# A minibinder interface with a STAS/SEC14 domain-containing protein

The target is a STAS/SEC14 domain-containing protein from a BD1-7 clade bacterium.

Target sequence: MPVLFDWESEKILRVRYYDIISGDDAVDASLRMSSDPRFDDLRGGIIDTIDISENIADITHIEKLVAISRVMSKSNPRIRNAIVLNEDETTGALAALYTFLGNELVWDVEMFHTMTDARSWVMDH

Starting binder sequence: QEYDIKKFTEKEIDEFIEDFADYLNKRAKKWKKESGKKGPPHPLAKRYSSKAGKKAIRKMLEKAKQ

Structure prediction before any mutation:
């Protein structure tokens, strides 16, 4: 599974996707995040897609992720989620679709080109 | 608002694509206003409001129905 969890602090989780990513990998990562005992104290999520070489997810996986996010946001409504983009067109489109399909979530979601900007943003609330 | 993309009609695909583009444009305007002090531009609104960008999203929606 090409997903690494990096708990940078009690309040910041960096989920690093790398190599070839499927929609099921992203769904599994979200469920893994929601079941972690540290989830209740989490305030900043960074979805790091910098090292993805190929994204084979489709838009129906984004629907699933939004549904999971809706449940998670009721359990912890205090999270900001930053998506760090790379140049892969598919990953960028899916990230933008996630923000659109998830626009009713209480979570703030935003897209960035660098980890530096993402970290600054998730910590600034 | 919940979507069931596998059951989209052609009209629903057209509406989804326009709603998506409108959403990104509104978000870009809000971001620019709120970050008028400082902040990066929001580049995806231009990409997915264009004719080429809308065609790419349509292709993704069509693939999902298969």
């Amino acid at each position: 599974m090409p997903v690494l969890f990096d708990w940078e602090s009690e309040k910041i989780l960096r989920v690093r996707y790398y190599d070839i990513i499927s929609g099921d990998d992203a769904v599994d990562a979200s469920l893994r995040m929601s079941s972690d005992p540290r989830f209740d104290d989490l305030r900043g999520g960074i979805i790091d897609t910098i090292d993805i070489s190929e994204n084979i997810a489709d838009i129906t996986h984004i629907e699933k992720l939004v549904a999971i996010s809706r449940v998670m946001s009721k359990s912890n409504p205090r999270i900001r989620n930053a998506i760090v983009l790379n140049e892969d067109e598919t990953t960028g489109a899916l990230a933008a679709l996630y923000t659109f399909l998830g626009n009713e979530l209480v979570w703030d979601v935003e897209m960035f080109h660098t980890m530096t900007d993402a970290r600054s943003w998730v910590m600034d609330h | 608002q919940e979507y069931d993309i596998k059951k989209f009609t052609e009209k629903e695909i057209d509406e989804f694509i326009e709603d998506f583009a409108d959403y990104l444009n509104k978000r870009a305007k809000k971001w620019k206003k709120e970050s008028g002090k400082k902040g990066p531009p929001h580049p995806l609104a231009k990409r997915y409001s264009s004719k080429a960008g809308k065609k790419a999203i349509r292709k993704m929606l069509e693939k999902a129905k298969q």

All structures and binding outcomes here are computed predictions, untested by experiment.

## The binder's helices and N-terminal loop

Step 1 changes binder Trp31 to His in helix 1 and Leu61 to His in helix 3, and predicted binding is reduced. Trp31 lies against target Glu110, while Leu61 only grazes target Ile59. The smaller, more polar histidine may cover Glu110 less well, but the variant has no reliable pose to show this.

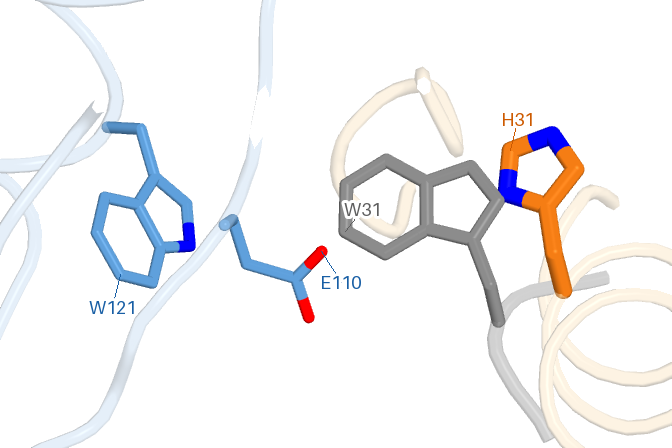
Binder Trp31 to His is shown near target Glu110 and Trp121, with the old side chain gray, the new one orange and target residues blue. Each close-up shows one of several predicted models, with close polar atoms joined by dashes; the text goes by what most predictions agree on, which may be fewer bonds.

Step 2, Phe16 to Tyr with Leu61 to Phe, gives much lower predicted affinity. On helix 1, Phe16 sits among target Ile59, Leu97, Phe100 and Leu101, a hydrophobic patch where a hydroxyl could be costly to bury. The variant's placement is uncertain, and either edit may be responsible.

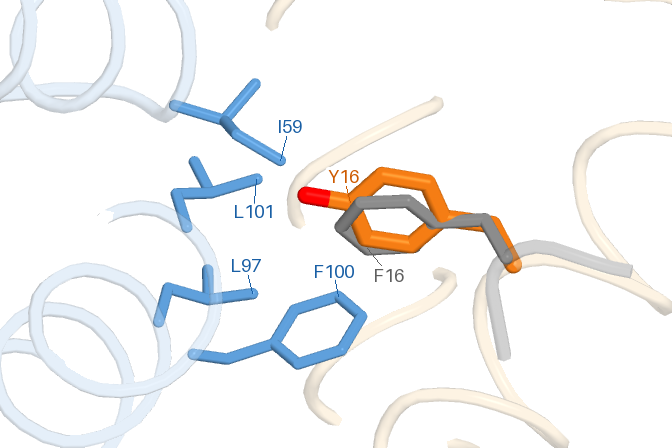
Binder Phe16 to Tyr is shown among target Ile59, Leu97, Phe100 and Leu101.

In step 3, Tyr48 to Val in helix 2 and Ala64 to Trp in helix 3 sharply reduce predicted binding. Tyr48 rests on target Ala93 and hydrogen-bonds to its backbone, and Ala64 skirts target Ile59 and Thr60. Valine cannot make that bond and tryptophan may crowd the edge, although no dependable model confirms either effect.

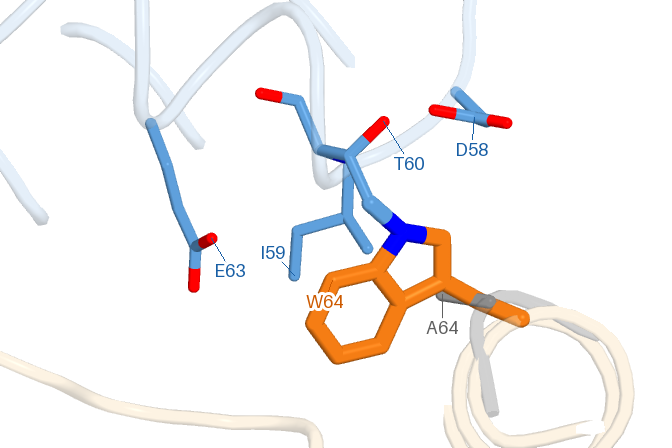
Binder Ala64 to Trp appears beside target Asp58, Ile59, Thr60 and Glu63.

Step 4 edits the N-terminal loop, Gln1 to Trp and Ile5 to Arg, and predicted affinity is lower. The original residues make backbone hydrogen bonds to target Glu104 and Glu63, respectively, and Ile5 also packs against Ile59 and Glu63. Arginine may replace that compact side chain poorly, but the new contacts are uncertain.

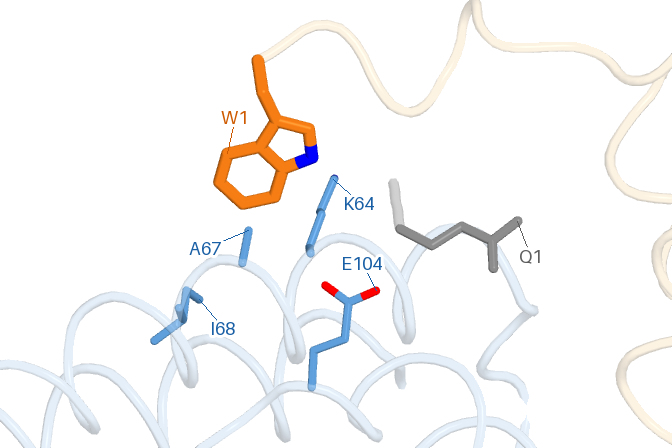
Binder Gln1 to Trp is shown near target Lys64, Ala67, Ile68 and Glu104, with the variant superimposed on the earlier pose.

With Ile5 to Leu and Tyr23 to Arg in step 5, predicted binding is greatly reduced. Tyr23 of helix 1 lies across target Thr99, Phe100 and Asn103 and hydrogen-bonds to the Thr99 backbone. Losing its ring is a plausible cause, though the variant cannot be placed with confidence.

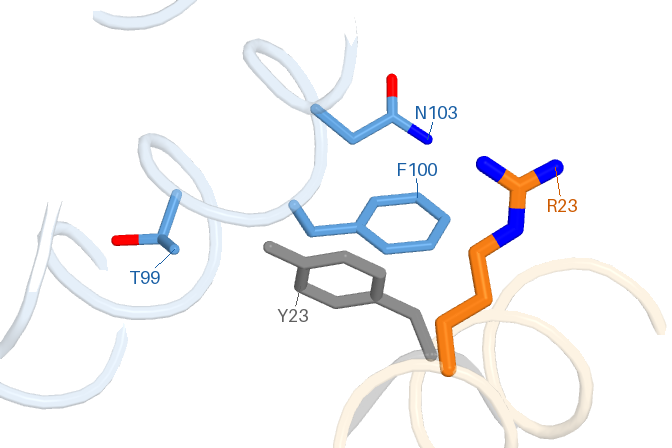
Binder Tyr23 to Arg is drawn with target Thr99, Phe100 and Asn103.

Step 6 pairs Ile5 to Leu with Arg27 to Lys and lowers predicted affinity. Leu5 still meets target Ile59 and Glu63 but lacks the backbone hydrogen bond. On helix 1, Lys27 keeps the salt bridge to target Glu110 while losing arginine's contact with Thr99 and its bond to the Val109 backbone. Charge alone may therefore not replace the branched guanidinium group, which can engage several partners at once.

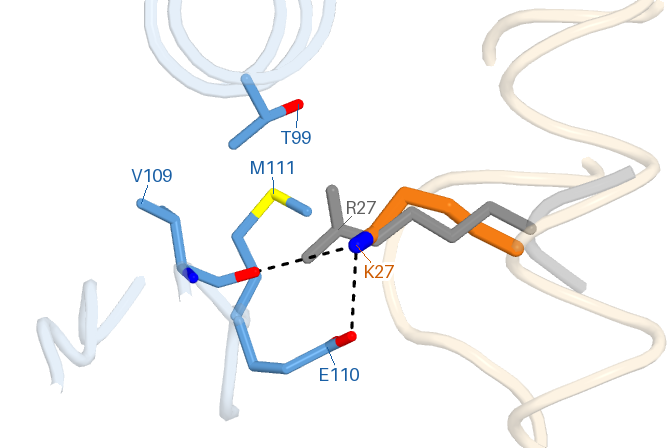
Binder Arg27 to Lys appears with target Thr99, Val109, Glu110 and Met111.

Phe16 to Arg and Asp19 to Glu, in step 7, leave predicted affinity far lower. Both original helix 1 residues contact target Phe100. No trustworthy pose emerges, but putting a charge into the hydrophobic patch around position 16 seems more disruptive than lengthening an acid.

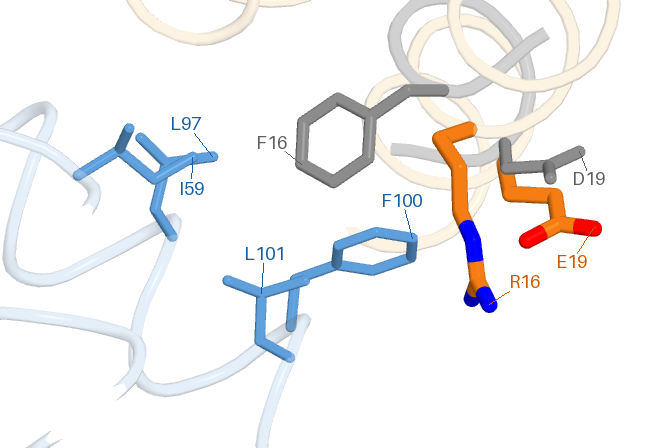
Binder Phe16 to Arg and Asp19 to Glu are shown with target Ile59, Leu97, Phe100 and Leu101.

Step 8 combines Ile5 to His with Phe20 to Trp, and predicted binding is strongly reduced. Ile5 normally meets target Ile59 and Glu63, and Phe20 of helix 1 fits against target Ala96, Leu97 and Phe100. Added polarity or bulk could disturb these contacts, though the new arrangement is unresolved. The starting design remains the running best.

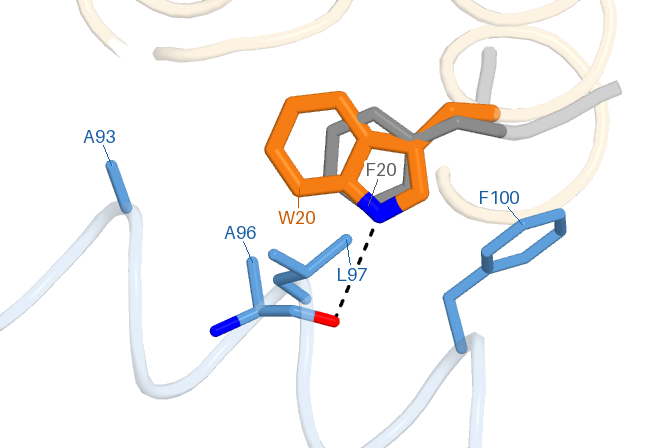
Binder Phe20 to Trp is drawn beside target Ala93, Ala96, Leu97 and Phe100.

## Along the target strand

Step 9 changes binder Pro40 to Ala and His42 to Tyr, and predicted binding is greatly improved. Pro40, in the loop before helix 2, has no consistent target contact, whereas Ala40 lies against target Met111, Phe112 and His113. Tyr42 gives up histidine's hydrogen bond to target Glu110 without finding a stable partner, and binder Trp31 gains contact with target Phe112.

Removing proline's backbone constraint may let the loop settle against the strand, although neither edit is tested alone. Both are carried forward in the new running best.

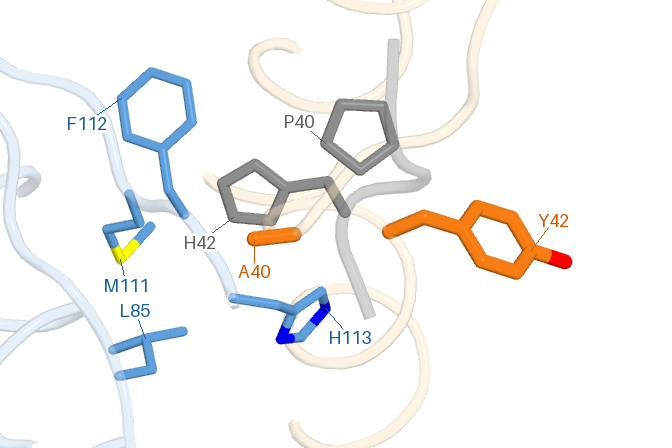
Binder Pro40 to Ala and His42 to Tyr are shown with target Leu85, Met111, Phe112 and His113, the old binder superimposed on the new pose.

In step 10, Trp31 to Lys and Arg47 to Tyr lower predicted affinity. In the running best, Trp31 spans target Glu110, Phe112 and Trp121, while lysine offers only a salt bridge to Glu110. On helix 2, Tyr47 replaces a salt bridge to target Glu89 with a hydrogen bond. The new ion pair apparently fails to offset the combined losses.

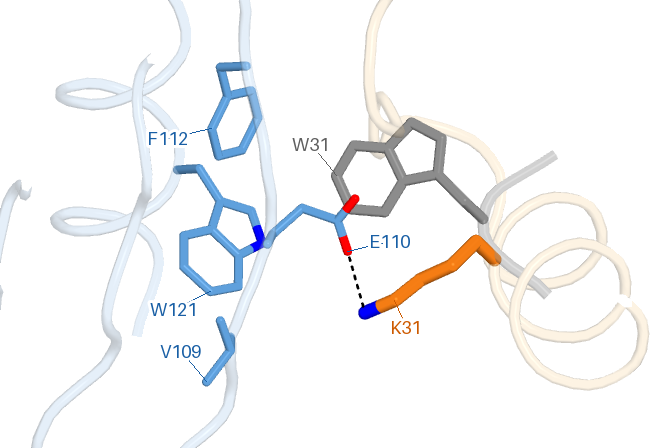
Binder Trp31 to Lys appears near target Val109, Glu110, Phe112 and Trp121.

## The hydrophobic patch and its rim

Step 11, Phe20 to Met with Met60 to Tyr, sharply reduces predicted binding. Met20 retains phenylalanine's partners. On helix 3, Tyr60 keeps methionine's contact with target Leu94, adds Asp58, Ile59 and Leu97, and hydrogen-bonds to the Ala57 and Ile59 backbones. However, binder Ile5 loses target Glu63, and binder Phe16 loses Ile59. The added contacts may come at the expense of better ones.

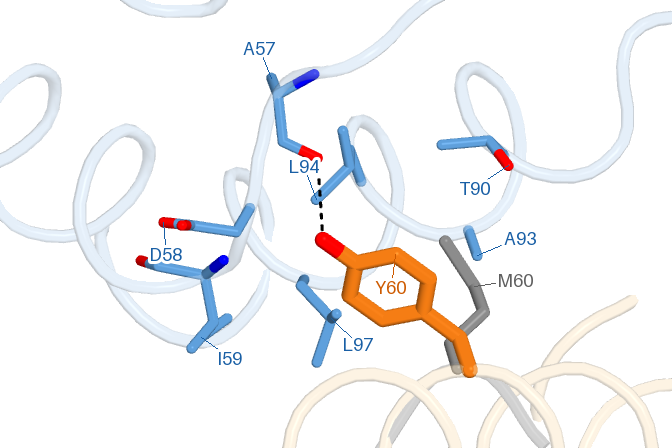
Binder Met60 to Tyr is shown near target Ala57, Asp58, Ile59, Leu94 and Leu97, the old binder superimposed on the new pose.

After Gln1 to Trp and Ile5 to Ser in step 12, predicted affinity is much lower. Trp1 trades a backbone bond to target Glu104 for contact with Ala67. Ser5 keeps the backbone bond to target Glu63 and adds a side-chain bond, but isoleucine's packing disappears. Binder Phe16 also leaves target Ile59, suggesting that a polar bond compensates poorly for uncovering this hydrophobic residue.

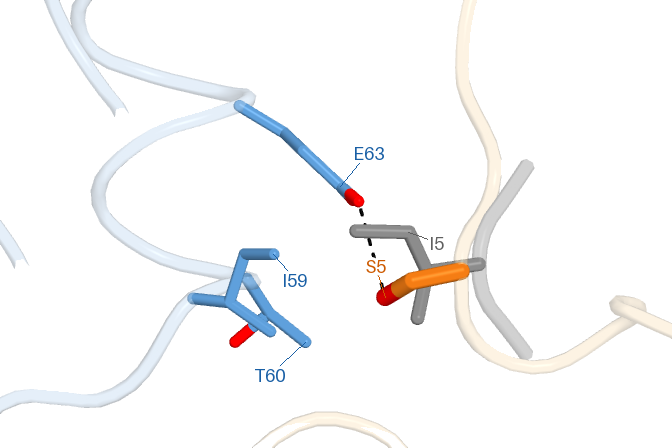
Binder Ile5 to Ser is drawn with target Ile59, Thr60 and Glu63.

Step 13 introduces Phe20 to Trp and Trp31 to Arg, greatly reducing predicted binding. Trp20 reaches no new partners despite its size. Arg31 forms salt bridges with target Asp108 and Glu110 and bonds to the Val109 backbone, but abandons Phe112 and Trp121. Lost aromatic packing, crowding at position 20, or both may outweigh these polar gains.

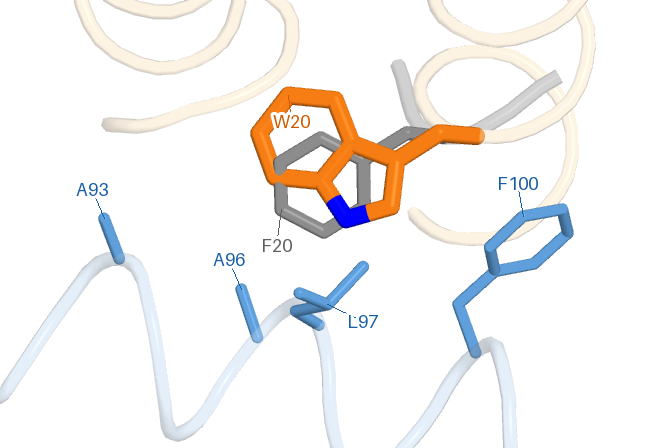
Binder Phe20 to Trp appears among target Ala93, Ala96, Leu97 and Phe100.

Phe20 to Tyr and Arg27 to Leu give far lower predicted affinity in step 14. Tyr20 keeps the same neighbors, with no target hydrogen bond for its hydroxyl. Leu27 only brushes target Thr99, Val109 and Glu110, forfeiting arginine's salt bridge and hydrogen bond. Both edits plausibly mismatch their surroundings, one adding polarity and the other removing it.

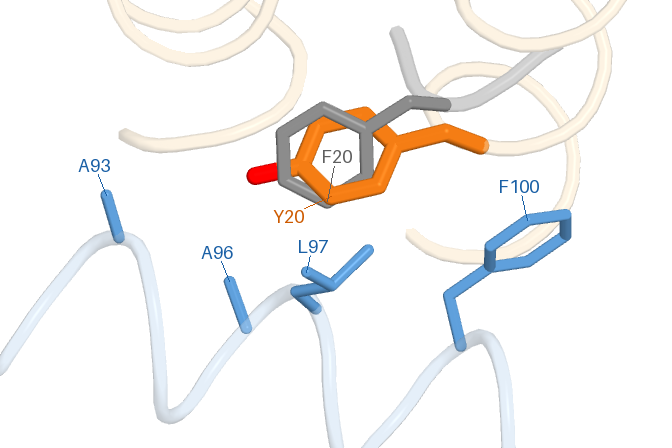
Binder Phe20 to Tyr is shown with target Ala93, Ala96, Leu97 and Phe100.

In step 15, Asp19 to Gln and Leu24 to Tyr strongly reduce predicted binding. Gln19 largely withdraws from target Phe100. Tyr24 keeps leucine's contact with target Ala96, bonds to its backbone and reaches Met111. Meanwhile, binder Ile5 and Tyr23 lose their hydrogen bonds and Phe16 loses target Ile59, as might happen if the larger ring displaced helix 1.

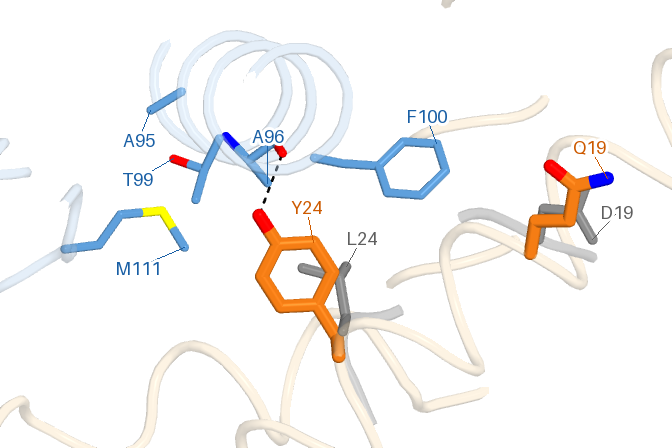
Binder Leu24 to Tyr and Asp19 to Gln are drawn with target Ala95, Ala96, Thr99, Phe100 and Met111.

## Between the target helix and strand

Step 16 changes Tyr23 to Phe and Leu44 to Ala, and predicted affinity is lower. Phe23 preserves the ring contacts with target Thr99, Phe100 and Asn103 but cannot bond to the Thr99 backbone. On helix 2, Ala44 scarcely reaches target Met111, which leucine covers, and binder Ala40 loses Met111 too. Exposing this methionine is a possible cause.

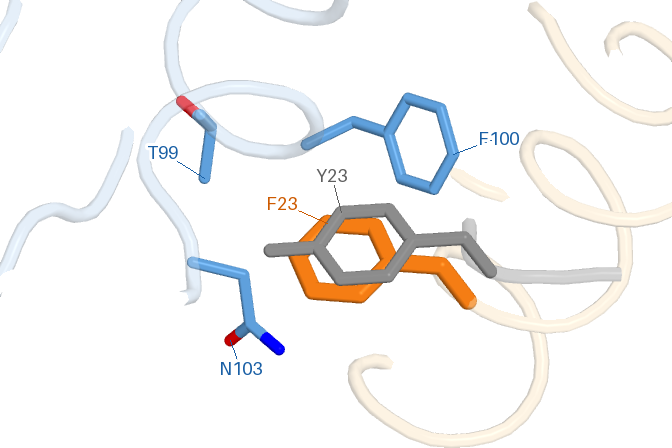
Binder Tyr23 to Phe appears beside target Thr99, Phe100 and Asn103.

Step 17 couples Tyr23 to Phe with Pro41 to Thr, and predicted binding is improved. Phe23 again keeps the packing without the hydrogen bond, and binder Arg27 loses contact with target Thr99. At the start of helix 2, Pro41 only skims target Glu110 and Met111, whereas Thr41 sits against Met111. The contrast with step 16 suggests that covering Met111 matters. Both edits join the running best.

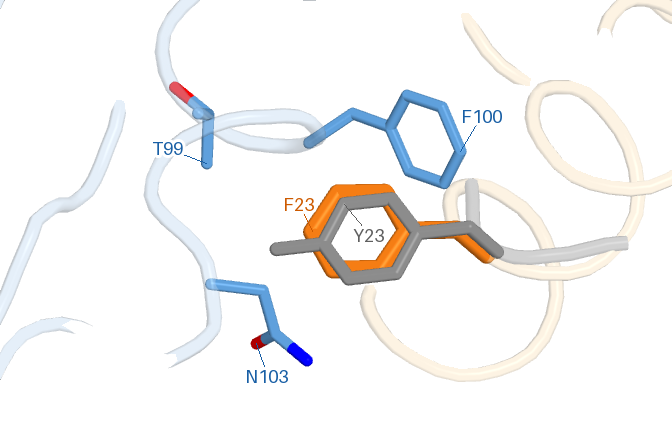
Binder Tyr23 to Phe is drawn with target Thr99, Phe100 and Asn103.

With Asp4 to Glu and Leu24 to His in step 18, predicted affinity is much lower. Loop position 4 remains marginal to target Glu63. His24 keeps contact with target Ala96 and bonds to its backbone, but binder Phe16, Trp31 and Ala40 lose target Ile59, Phe112 and Met111, respectively. As in step 15, a polar ring at position 24 may unsettle packing elsewhere.

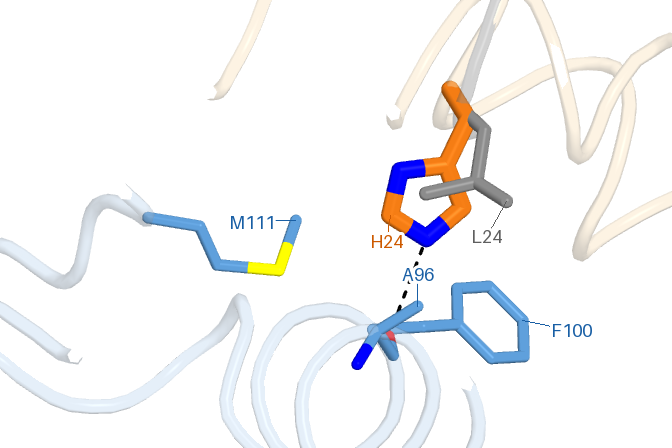
Binder Leu24 to His is shown near target Ala96, Phe100 and Met111.

Step 19, Asp4 to Asn with Phe23 to Tyr, leaves predicted binding essentially unchanged. Asn4 hardly engages target Glu63, like aspartate, and Tyr23 restores the bond to the target Thr99 backbone. The hydroxyl thus seems dispensable, which points to Thr41 as the likelier source of the gain in step 17 without isolating it. Neither edit is kept.

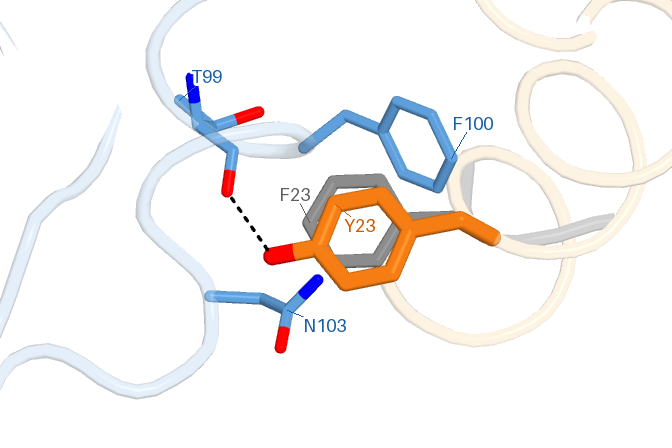
Binder Phe23 to Tyr appears with target Thr99, Phe100 and Asn103.

## The interface as a whole

The best design overall comes from step 17 and carries Tyr23 to Phe, Pro40 to Ala, Pro41 to Thr and His42 to Tyr. Its predicted affinity is far higher than the starting design's, and its interface is modelled with confidence.

Final binder sequence: QEYDIKKFTEKEIDEFIEDFADFLNKRAKKWKKESGKKGATYPLAKRYSSKAGKKAIRKMLEKAKQ

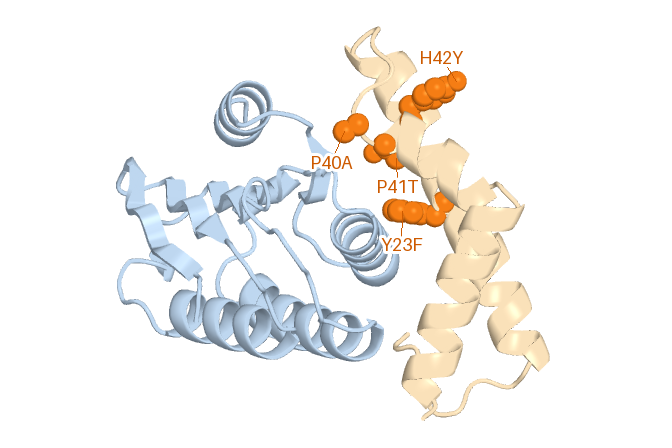
The final complex is shown with the target pale blue, the binder pale orange and side chains that differ from the start as orange spheres.

Because the edits come in pairs, preferences at single positions are inferences. The predictions favor closely fitting nonpolar side chains over target Ile59, Ala96, Leu97, Phe100 and Leu101, supplied by binder Ile5, Phe16, Phe20 and Leu24. Position 23 suits an aromatic ring, either phenylalanine or tyrosine.

Along the target strand, they favor binder Arg27 bridging Val109 and Glu110, and the broad ring of binder Trp31 spanning Glu110, Phe112 and nearby Trp121. Small residues in place of proline at binder positions 40 and 41, together with Leu44, cover target Met111. Binder Tyr48 and Met60 complete the interface over target Ala93, Leu94 and Leu97.

The predictions disfavor adding charge, polarity or bulk at the hydrophobic patch, shortening Leu44, and replacing Arg27 or Trp31. New hydrogen bonds and salt bridges repeatedly accompany lower predicted affinity when existing packing is lost, so keeping that packing comes first.